# Shaping a nanobody interface against a COQ10 START domain protein

The target is a coenzyme Q-binding protein COQ10 START domain-containing protein from a Deltaproteobacteria bacterium. The binding site is a largely hydrophobic helical surface with neighbouring loops and a strand. The binder is a 113-residue nanobody.

Target sequence: MRLFTFILSFIIIQNITYGGELMSPIDTGFDIKSVLPLLNKGELGFVENSKVRPKQVSLFSLIEAKPDKVWEVLTDYEHYPEIFPSVLECKVAKMEGDTTFVDYKLDAVLYSIKYRLKHRHIPDKSIEISVVSGDLKSGEYRYDLYPYEDKTVLIYSIKASATDTSFILKKIVKKQPTMDEAINISTAIITLNNIKDAVKKRAKDNK

Starting nanobody sequence: EVQLVESGGGVVQPGGSLRLSCVASRITVSLSLIAWYRQTPGNQRDWLATIFGGSFREYADSVKGRFTVSRDNAKNTVYLQMNSLRPEDTALYYCRDVLTAYWGQGTLVTVSS

The two are predicted to dock like this:
Amino acid sequence: MRLFTFILSFIIIQNITYGGELMSPIDTGFDIKSVLPLLNKGELGFVENSKVRPKQVSLFSLIEAKPDKVWEVLTDYEHYPEIFPSVLECKVAKMEGDTTFVDYKLDAVLYSIKYRLKHRHIPDKSIEISVVSGDLKSGEYRYDLYPYEDKTVLIYSIKASATDTSFILKKIVKKQPTMDEAINISTAIITLNNIKDAVKKRAKDNK
Amino acid sequence: EVQLVESGGGVVQPGGSLRLSCVASRITVSLSLIAWYRQTPGNQRDWLATIFGGSFREYADSVKGRFTVSRDNAKNTVYLQMNSLRPEDTALYYCRDVLTAYWGQGTLVTVSS
Repeated sequence: MRLFTFILSFIIIQNITYGGELMSPIDTGFDIKSVLPLLNKGELGFVENSKVRPKQVSLFSLIEAKPDKVWEVLTDYEHYPEIFPSVLECKVAKMEGDTTFVDYKLDAVLYSIKYRLKHRHIPDKSIEISVVSGDLKSGEYRYDLYPYEDKTVLIYSIKASATDTSFILKKIVKKQPTMDEAINISTAIITLNNIKDAVKKRAKDNK
Repeated sequence: EVQLVESGGGVVQPGGSLRLSCVASRITVSLSLIAWYRQTPGNQRDWLATIFGGSFREYADSVKGRFTVSRDNAKNTVYLQMNSLRPEDTALYYCRDVLTAYWGQGTLVTVSS
């Protein structure tokens, strides 16, 4: 009861201008240490202040594990269907230096979509993700890991339109374009919760 | 694990009303995109209604004006109020979190005289 109801989503909309490309919030001079008391209570988020869509959404969450344990979950692509329920299939297609190309099959409610994403890794620090091909036409995503004591502040950023992922989402955004940001906030919450659950499960299994 | 439990189905005469419930666990319905669907034997599931956030509510043309989606955040429950029911509304009704891969078990609605 208390554990699940304490996944509180504190969505703080800040007027931040990035100039149209996906940026790590860490690189903007954001003082993560000043918000740590709030992260003990829930997630923090912000939305890019821009007239150009799609707008970047970033969500901060505190994970009860060191960065290397979080990294193991984030990069375990072949097991993504066990971590993220909407991922039906996930397969490493090729690896080139610090970059891994991964093929996804995603549940789009009454059908599925397939696409390839490129993942550029800085171990234990960041993953930059962009669309290569398939049913998604564009999109940029990233994870940033910030160590804090025995824990990790995980930051998930989305700069993409949900209109390519399902007809229901396309209908929502067509009716009200600002829902793109709301959908992306909801997606980020779900993603971070799945990662937290996977990290916790692996910690339990290693005992 | 996430679970969605539908209830409130039953047998009703044409012109009658029913309220379906979708009780969620491990997700917070106020932060979720929840949609209702129905299915008749041998057919694909049809989208009926979507609820998201404070004000987003959308309906399929076939049910607009007769069906209303709503939410009780304290009970973590989404409702589908069905009014002016017709025999063609007879189906198995499902709720789903659109952003995740979780279906409920469904609840049967039968509209017959």

Residues are numbered sequentially along each chain, not by an antibody numbering scheme. The target's helical surface runs from Ile168 to Ile190 and includes the positively charged Lys171 and Lys175. Beside it lie the loop residues Pro85, Ser86, Val109 and Leu110, and the strand residue Asp107. The nanobody meets this site with its three complementarity-determining regions (CDRs) and part of its framework.

All structures and changes in binding described here come from computer prediction, not from experiment. Each trial mutates the best design so far, called the reference, and is compared with it.

## Trial 1: F56Q/L99Q

The first trial combines F56Q in CDR2 with L99Q in CDR3, and the variant underperforms in silico. In the starting design, Phe56 rests against the target's Ile172, Lys175 and Met179. Leu99 contacts the target's Leu169, Ser186 and Ile190, and its backbone forms a hydrogen bond with Ser86.

The variant cannot be placed on the target with confidence. Glutamine's amide needs hydrogen-bonding partners, which these mostly nonpolar surroundings may not supply, but the paired mutations leave each one's share unknown. The starting design remains the reference.

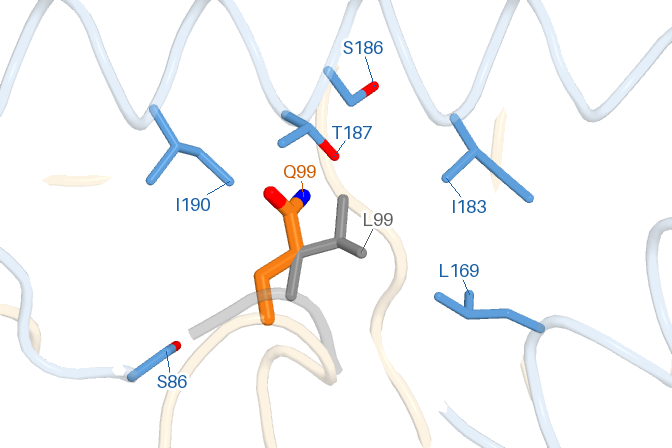
L99Q near the target's Leu169, Ser186 and Ile190, with the variant laid onto the earlier design's pose; the old side chain is gray, the new one orange and the target's residues blue. Throughout, dashed lines are the polar contacts of just the one model drawn; the description keeps to bonds found in a majority of the models.

## Trial 2: F52I

For F52I in CDR2, the predicted effect is negative. The nanobody's Phe52 lies against Met179, Ala182 and Ile183 of the target, whereas the isoleucine variant yields no reliable model of the complex. Both side chains are hydrophobic, so size and shape probably matter: a smaller, branched group may not cover the surface that the flat ring does. Phe52 stays.

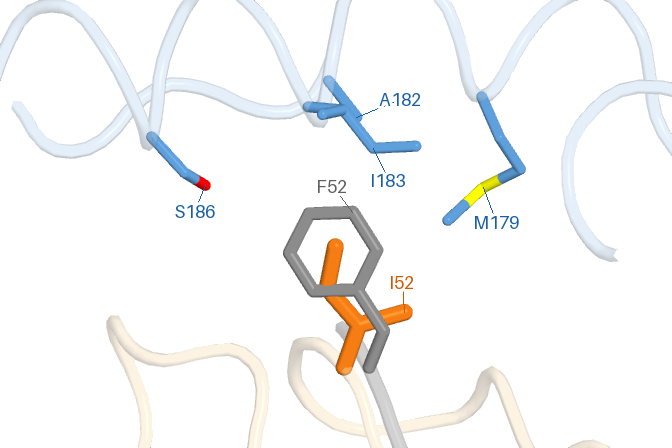
F52I beside the target's Met179, Ala182, Ile183 and Ser186.

## Trial 3: E58V

E58V, also in CDR2, underperforms the reference in silico. Glu58 lies alongside the target's Lys175 and forms a salt bridge with it. Valine has no charge to offer, and the variant's position on the target becomes uncertain. This suggests that the lysine is better met by an acidic partner than by a nonpolar one. The mutation is discarded.

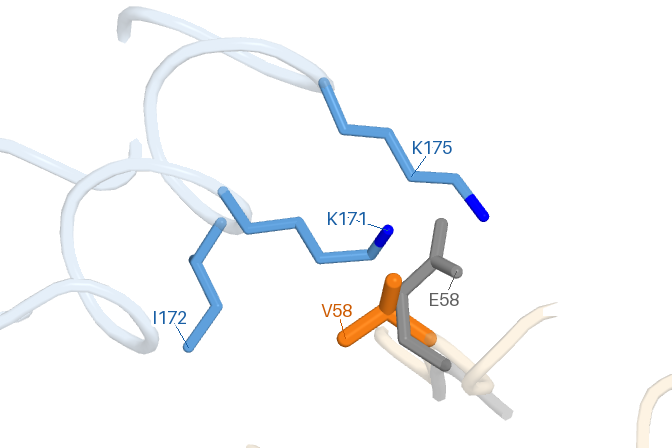
E58V near the target's Lys171, Ile172 and Lys175.

## Trial 4: Y102K

The predicted effect of Y102K in CDR3 is negative. The nanobody's Tyr102 contacts the target's Pro85, a common pairing because proline's ring sits well against an aromatic face. A flexible, charged lysine plausibly makes a poorer partner, although the modelled complex is too uncertain to show what it does instead. Tyr102 is retained.

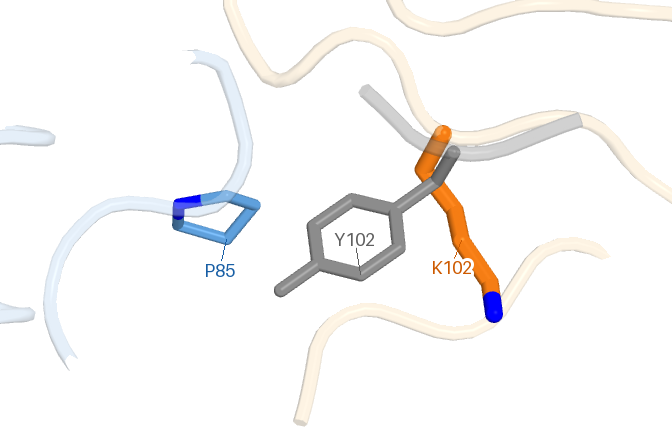
Y102K beside the target's Pro85.

## Trial 5: L99V

With L99V in CDR3, the nanobody underperforms in silico. The reference's Leu99 spans the target's Leu169, Ser186 and Ile190, but no dependable binding arrangement emerges for valine. Valine is a carbon shorter and branches next to the backbone, so it may fail to fill the same space despite being hydrophobic. The reference is unchanged.

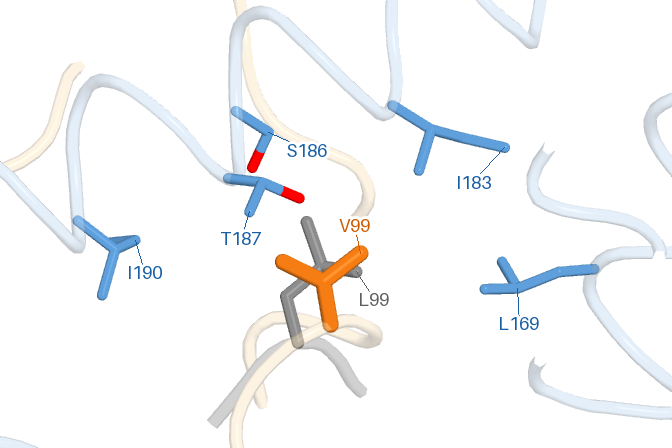
L99V among the target's Leu169, Ile183, Ser186, Thr187 and Ile190.

## Trial 6: F56I

For F56I in CDR2, the predicted effect is about neutral. Ile56 keeps phenylalanine's contacts with the target's Ile172 and Met179 but gives up the one with Lys175. Elsewhere, the nanobody's Trp47 now touches the target's Phe167, and its Thr50 touches Ile168, which may compensate.

The same substitution that is unfavourable at position 52 is thus tolerated at 56, where a hydrophobic side chain without a ring appears sufficient. It brings no gain, so Phe56 stays.

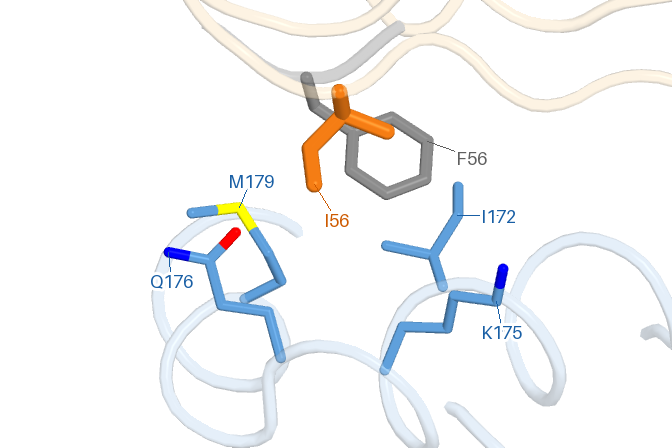
F56I beside the target's Ile172, Lys175, Gln176 and Met179.

## Trial 7: D97R

D97R in CDR3 underperforms in silico. Asp97 only grazes the target's Ile190, yet the arginine variant has no well-defined placement. So marginal a contact does not explain the result. Reversing the charge and adding bulk might disturb the conformation of CDR3 itself. Asp97 is kept.

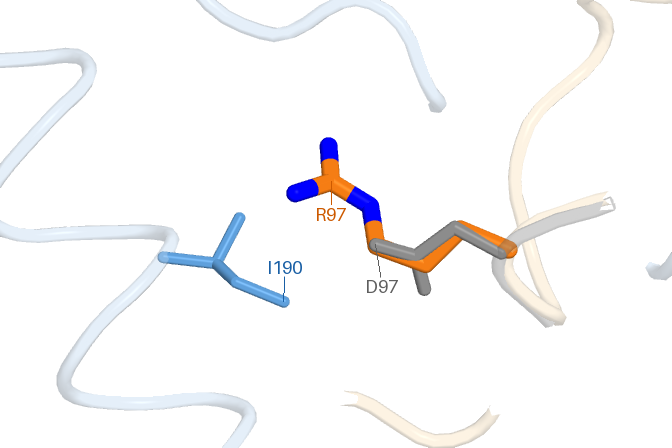
D97R near the target's Ile190, with the variant laid onto the earlier design's pose.

## Trial 8: L33M

L33M in CDR1 has a negative predicted effect. The nanobody's Leu33 sits against the target's Ile172, while the methionine variant gives no trustworthy complex. Methionine is similar in volume but longer and more flexible, so a compact, branched side chain may fit this spot better. The starting design is still the reference.

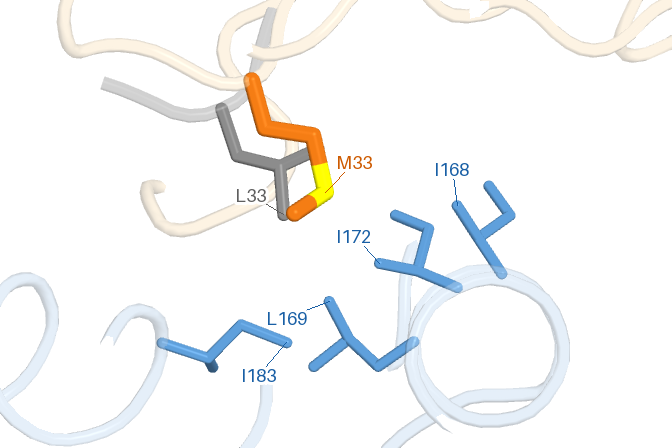
L33M near the target's Ile168, Leu169, Ile172 and Ile183.

## Trial 9: E58D

E58D in CDR2 outperforms the reference in silico by a wide margin. Glutamate forms a salt bridge with the target's Lys175 alone. Aspartate preserves that interaction, still lies against Lys175, and also pairs with Lys171. Removing one methylene group appears to put the carboxylate where both lysines can reach it.

The predicted gain comes despite losses elsewhere: the nanobody's Tyr37 and Trp47 leave the target's Ile168, and its Ala101 leaves Pro85. Alongside E58V, this suggests that both the charge and its placement matter. The E58D variant becomes the reference.

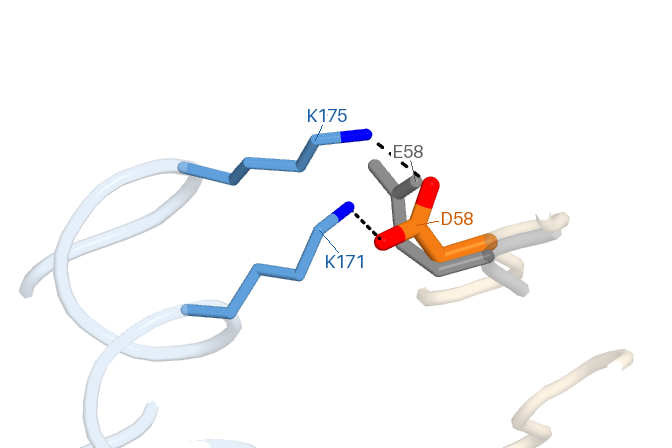
E58D beside the target's Lys171 and Lys175.

## Trial 10: F52L

When F52L is introduced into CDR2, the predicted effect is negative. Leu52 still touches the target's Met179 but no longer reaches Ala182 or Ile183. As with isoleucine, the likely explanation is that a smaller aliphatic group covers less of this helical patch than the aromatic ring. The reference keeps Phe52.

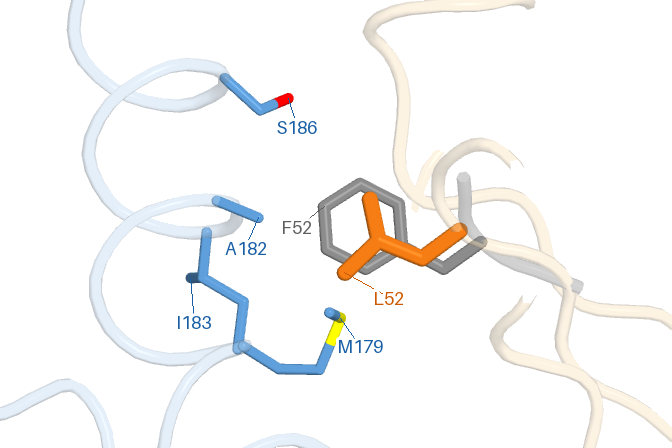
F52L beside the target's Met179, Ala182, Ile183 and Ser186.

## Trial 11: S32A/G54P

The combination of S32A in CDR1 and G54P in CDR2 outperforms the reference in silico. Neither position makes a persistent contact with the target before or after mutation, so contacts do not account for the result. Proline restricts a backbone that glycine leaves flexible, and alanine removes a hydroxyl group, so either could alter how the loops are held. Neither is tested alone, and both are carried into the new reference.

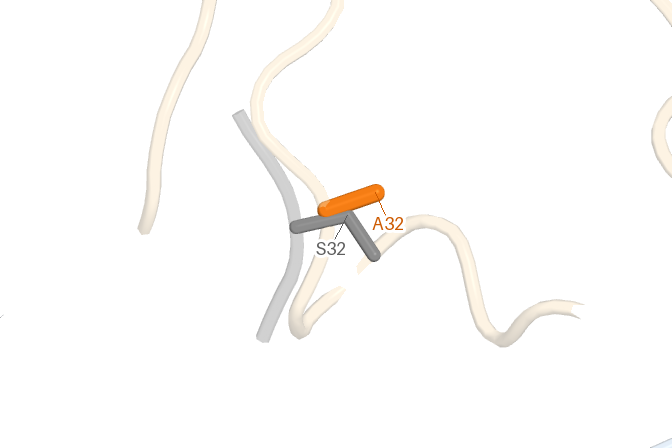
S32A, with no target residue close enough to be drawn.

## Trial 12: L99I

L99I in CDR3 underperforms substantially in silico. Ile99 retains the backbone hydrogen bond to the target's Ser86 and the contacts with Ser186 and Ile190, but it touches Thr187 in place of Leu169. Farther away, the nanobody's Phe56 loses the target's Gln176 and Met179, and Trp103 loses Leu110, although Trp47 regains Ile168.

Isoleucine has the same atoms as leucine but, like valine, branches next to the backbone. That shape may prevent it from reaching Leu169 and shift how the whole nanobody sits. Leu99 stays.

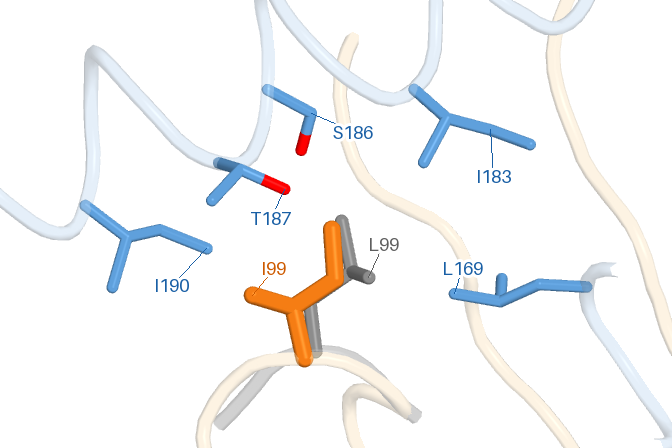
L99I among the target's Leu169, Ile183, Ser186, Thr187 and Ile190.

## Trial 13: T100R

The predicted effect of T100R in CDR3 is positive. Like threonine, Arg100 contacts the target's Ile190, as the hydrocarbon portion of its side chain allows, and it forms no salt bridge.

The contact changes occur elsewhere. The nanobody's Arg57 gains a backbone hydrogen bond with the target's Lys175, while Val98 loses Leu169 and Leu99 loses its backbone hydrogen bond to Ser86. A small repositioning that benefits CDR2 is possible, but the local contacts offer no clear cause. T100R joins the reference.

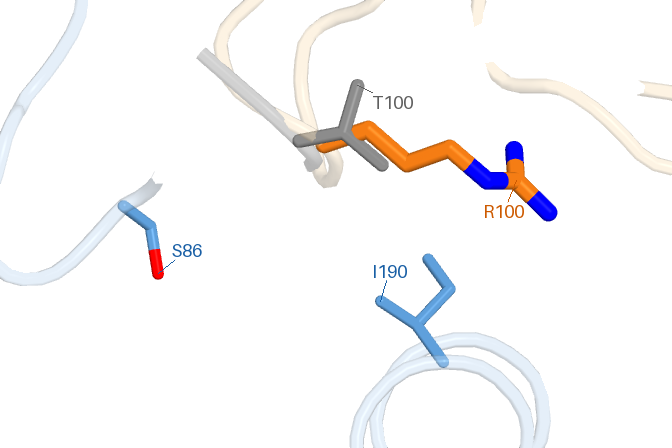
T100R near the target's Ser86 and Ile190.

## Trial 14: D58E/R96H

Pairing D58E in CDR2 with R96H in CDR3 gives a variant that underperforms in silico. Glu58 still touches the target's Lys175 but lacks aspartate's salt bridges to Lys171 and Lys175. His96 keeps arginine's contact with the target's Val109 but loses the salt bridge to Asp107, as expected of a shorter, mostly uncharged side chain.

The nanobody's Arg57 also loses its backbone hydrogen bond, and Tyr102 leaves the target's Pro85, while Trp47 picks up Ile168. Lost charge pairing is a plausible cause. Trial 9 already favours aspartate at 58, but the cost of R96H is not isolated. Neither mutation is kept.

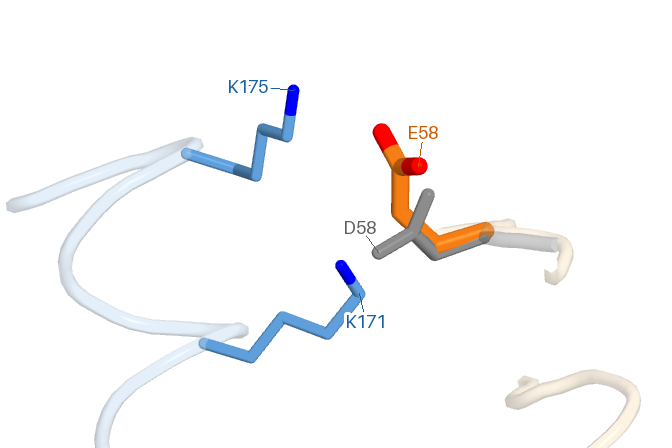
D58E beside the target's Lys171 and Lys175.

## Trial 15: A35M

For A35M in CDR1, the predicted effect is strongly negative. Ala35 merely brushes the target's Ile168, whereas methionine contacts both Ile168 and Ile172. The nanobody's Leu31 and Leu99 also regain backbone hydrogen bonds to the target's Ser186 and Ser86, respectively.

Against these gains, the nanobody's Trp47 loses the target's Lys171, Val98 loses Ile168, and Arg57 loses its backbone hydrogen bond to Lys175. The larger side chain may act as a wedge, making contacts of its own while displacing those of its neighbours. Ala35 is retained.

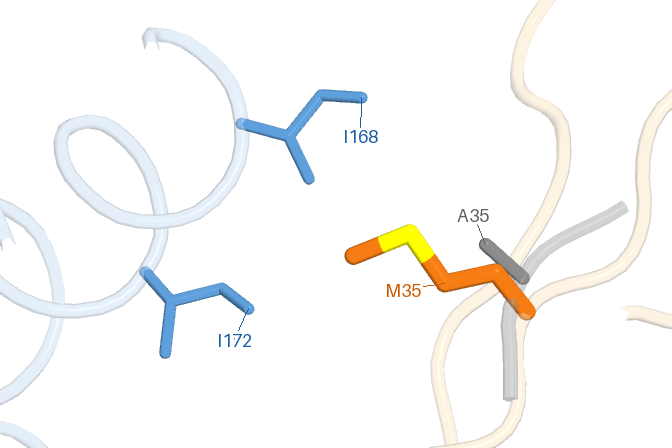
A35M beside the target's Ile168 and Ile172.

## Trial 16: F56W/R96Y

With F56W in CDR2 and R96Y in CDR3, the variant markedly underperforms in silico. Trp56 keeps the target's Ile172 and Lys175 but touches Lys171 instead of Gln176 and Met179. Tyr96 preserves the contact with the target's Val109 but cannot form a salt bridge with Asp107.

Around the target's lysines, the nanobody's Trp47 loses Lys171, Arg57 loses its backbone hydrogen bond to Lys175, and Asp58 no longer lies closely against Lys175. The bulky indole may crowd this region, and the missing charge at 96 may also contribute, but their effects cannot be separated. The reference stands.

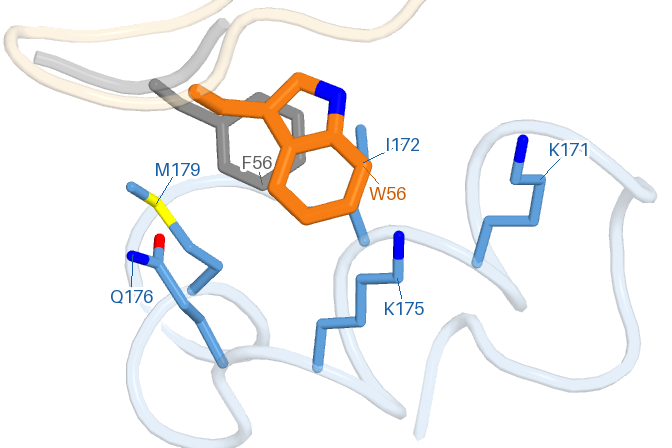
F56W among the target's Lys171, Ile172, Lys175, Gln176 and Met179.

## The resulting design

The best design overall is the reference established in trial 13, which carries S32A/G54P/E58D/T100R. It far outperforms the starting nanobody in silico, and its interface is predicted with confidence.

Final nanobody sequence: EVQLVESGGGVVQPGGSLRLSCVASRITVSLALIAWYRQTPGNQRDWLATIFGPSFRDYADSVKGRFTVSRDNAKNTVYLQMNSLRPEDTALYYCRDVLRAYWGQGTLVTVSS

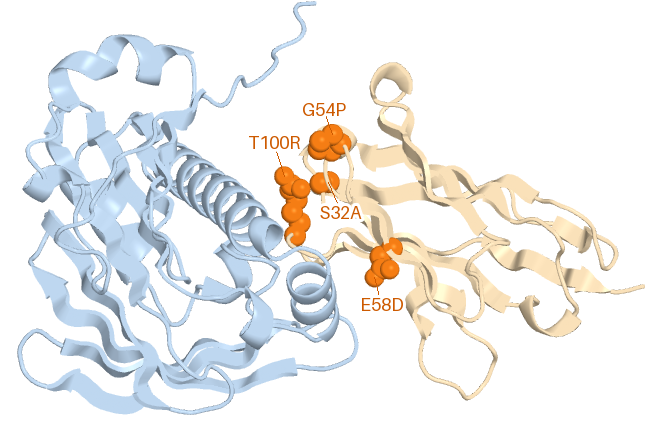
The whole final complex, with the target in pale blue, the nanobody in pale orange and the side chains that differ from the start as orange spheres.

## What the target asks of a binder

The predictions favour closely fitted hydrophobic side chains along the target's helical surface. The binder's position 52 does best with phenylalanine, covering Met179, Ala182 and Ile183, and position 99 with leucine, spanning Leu169, Ser186 and Ile190. Against the target's Ile172, leucine is preferred to methionine at 33, while 56 accepts phenylalanine or isoleucine. At the target's loops, the binder's Tyr102 meets Pro85, and the framework residues Tyr37 and Trp103, untested here, cover Val109 and Leu110.

The predictions also favour precisely placed charges. The clearest gain comes from aspartate at the binder's position 58, paired with the target's Lys171 and Lys175. Arginine at 96 complements the target's Asp107, although its replacements are tested only alongside other mutations. Arg100 and the Ala32/Pro54 pair are favoured for reasons the contacts leave open.

The changes to avoid, on these predictions, are smaller aliphatic residues at 52, branching next to the backbone at 99, loss of the short acidic side chain at 58, methionine's extra bulk at 35, and positive residues in place of Asp97 or Tyr102. Across the modelled interface, the shape and reach of a side chain appear to matter more than simply adding contact.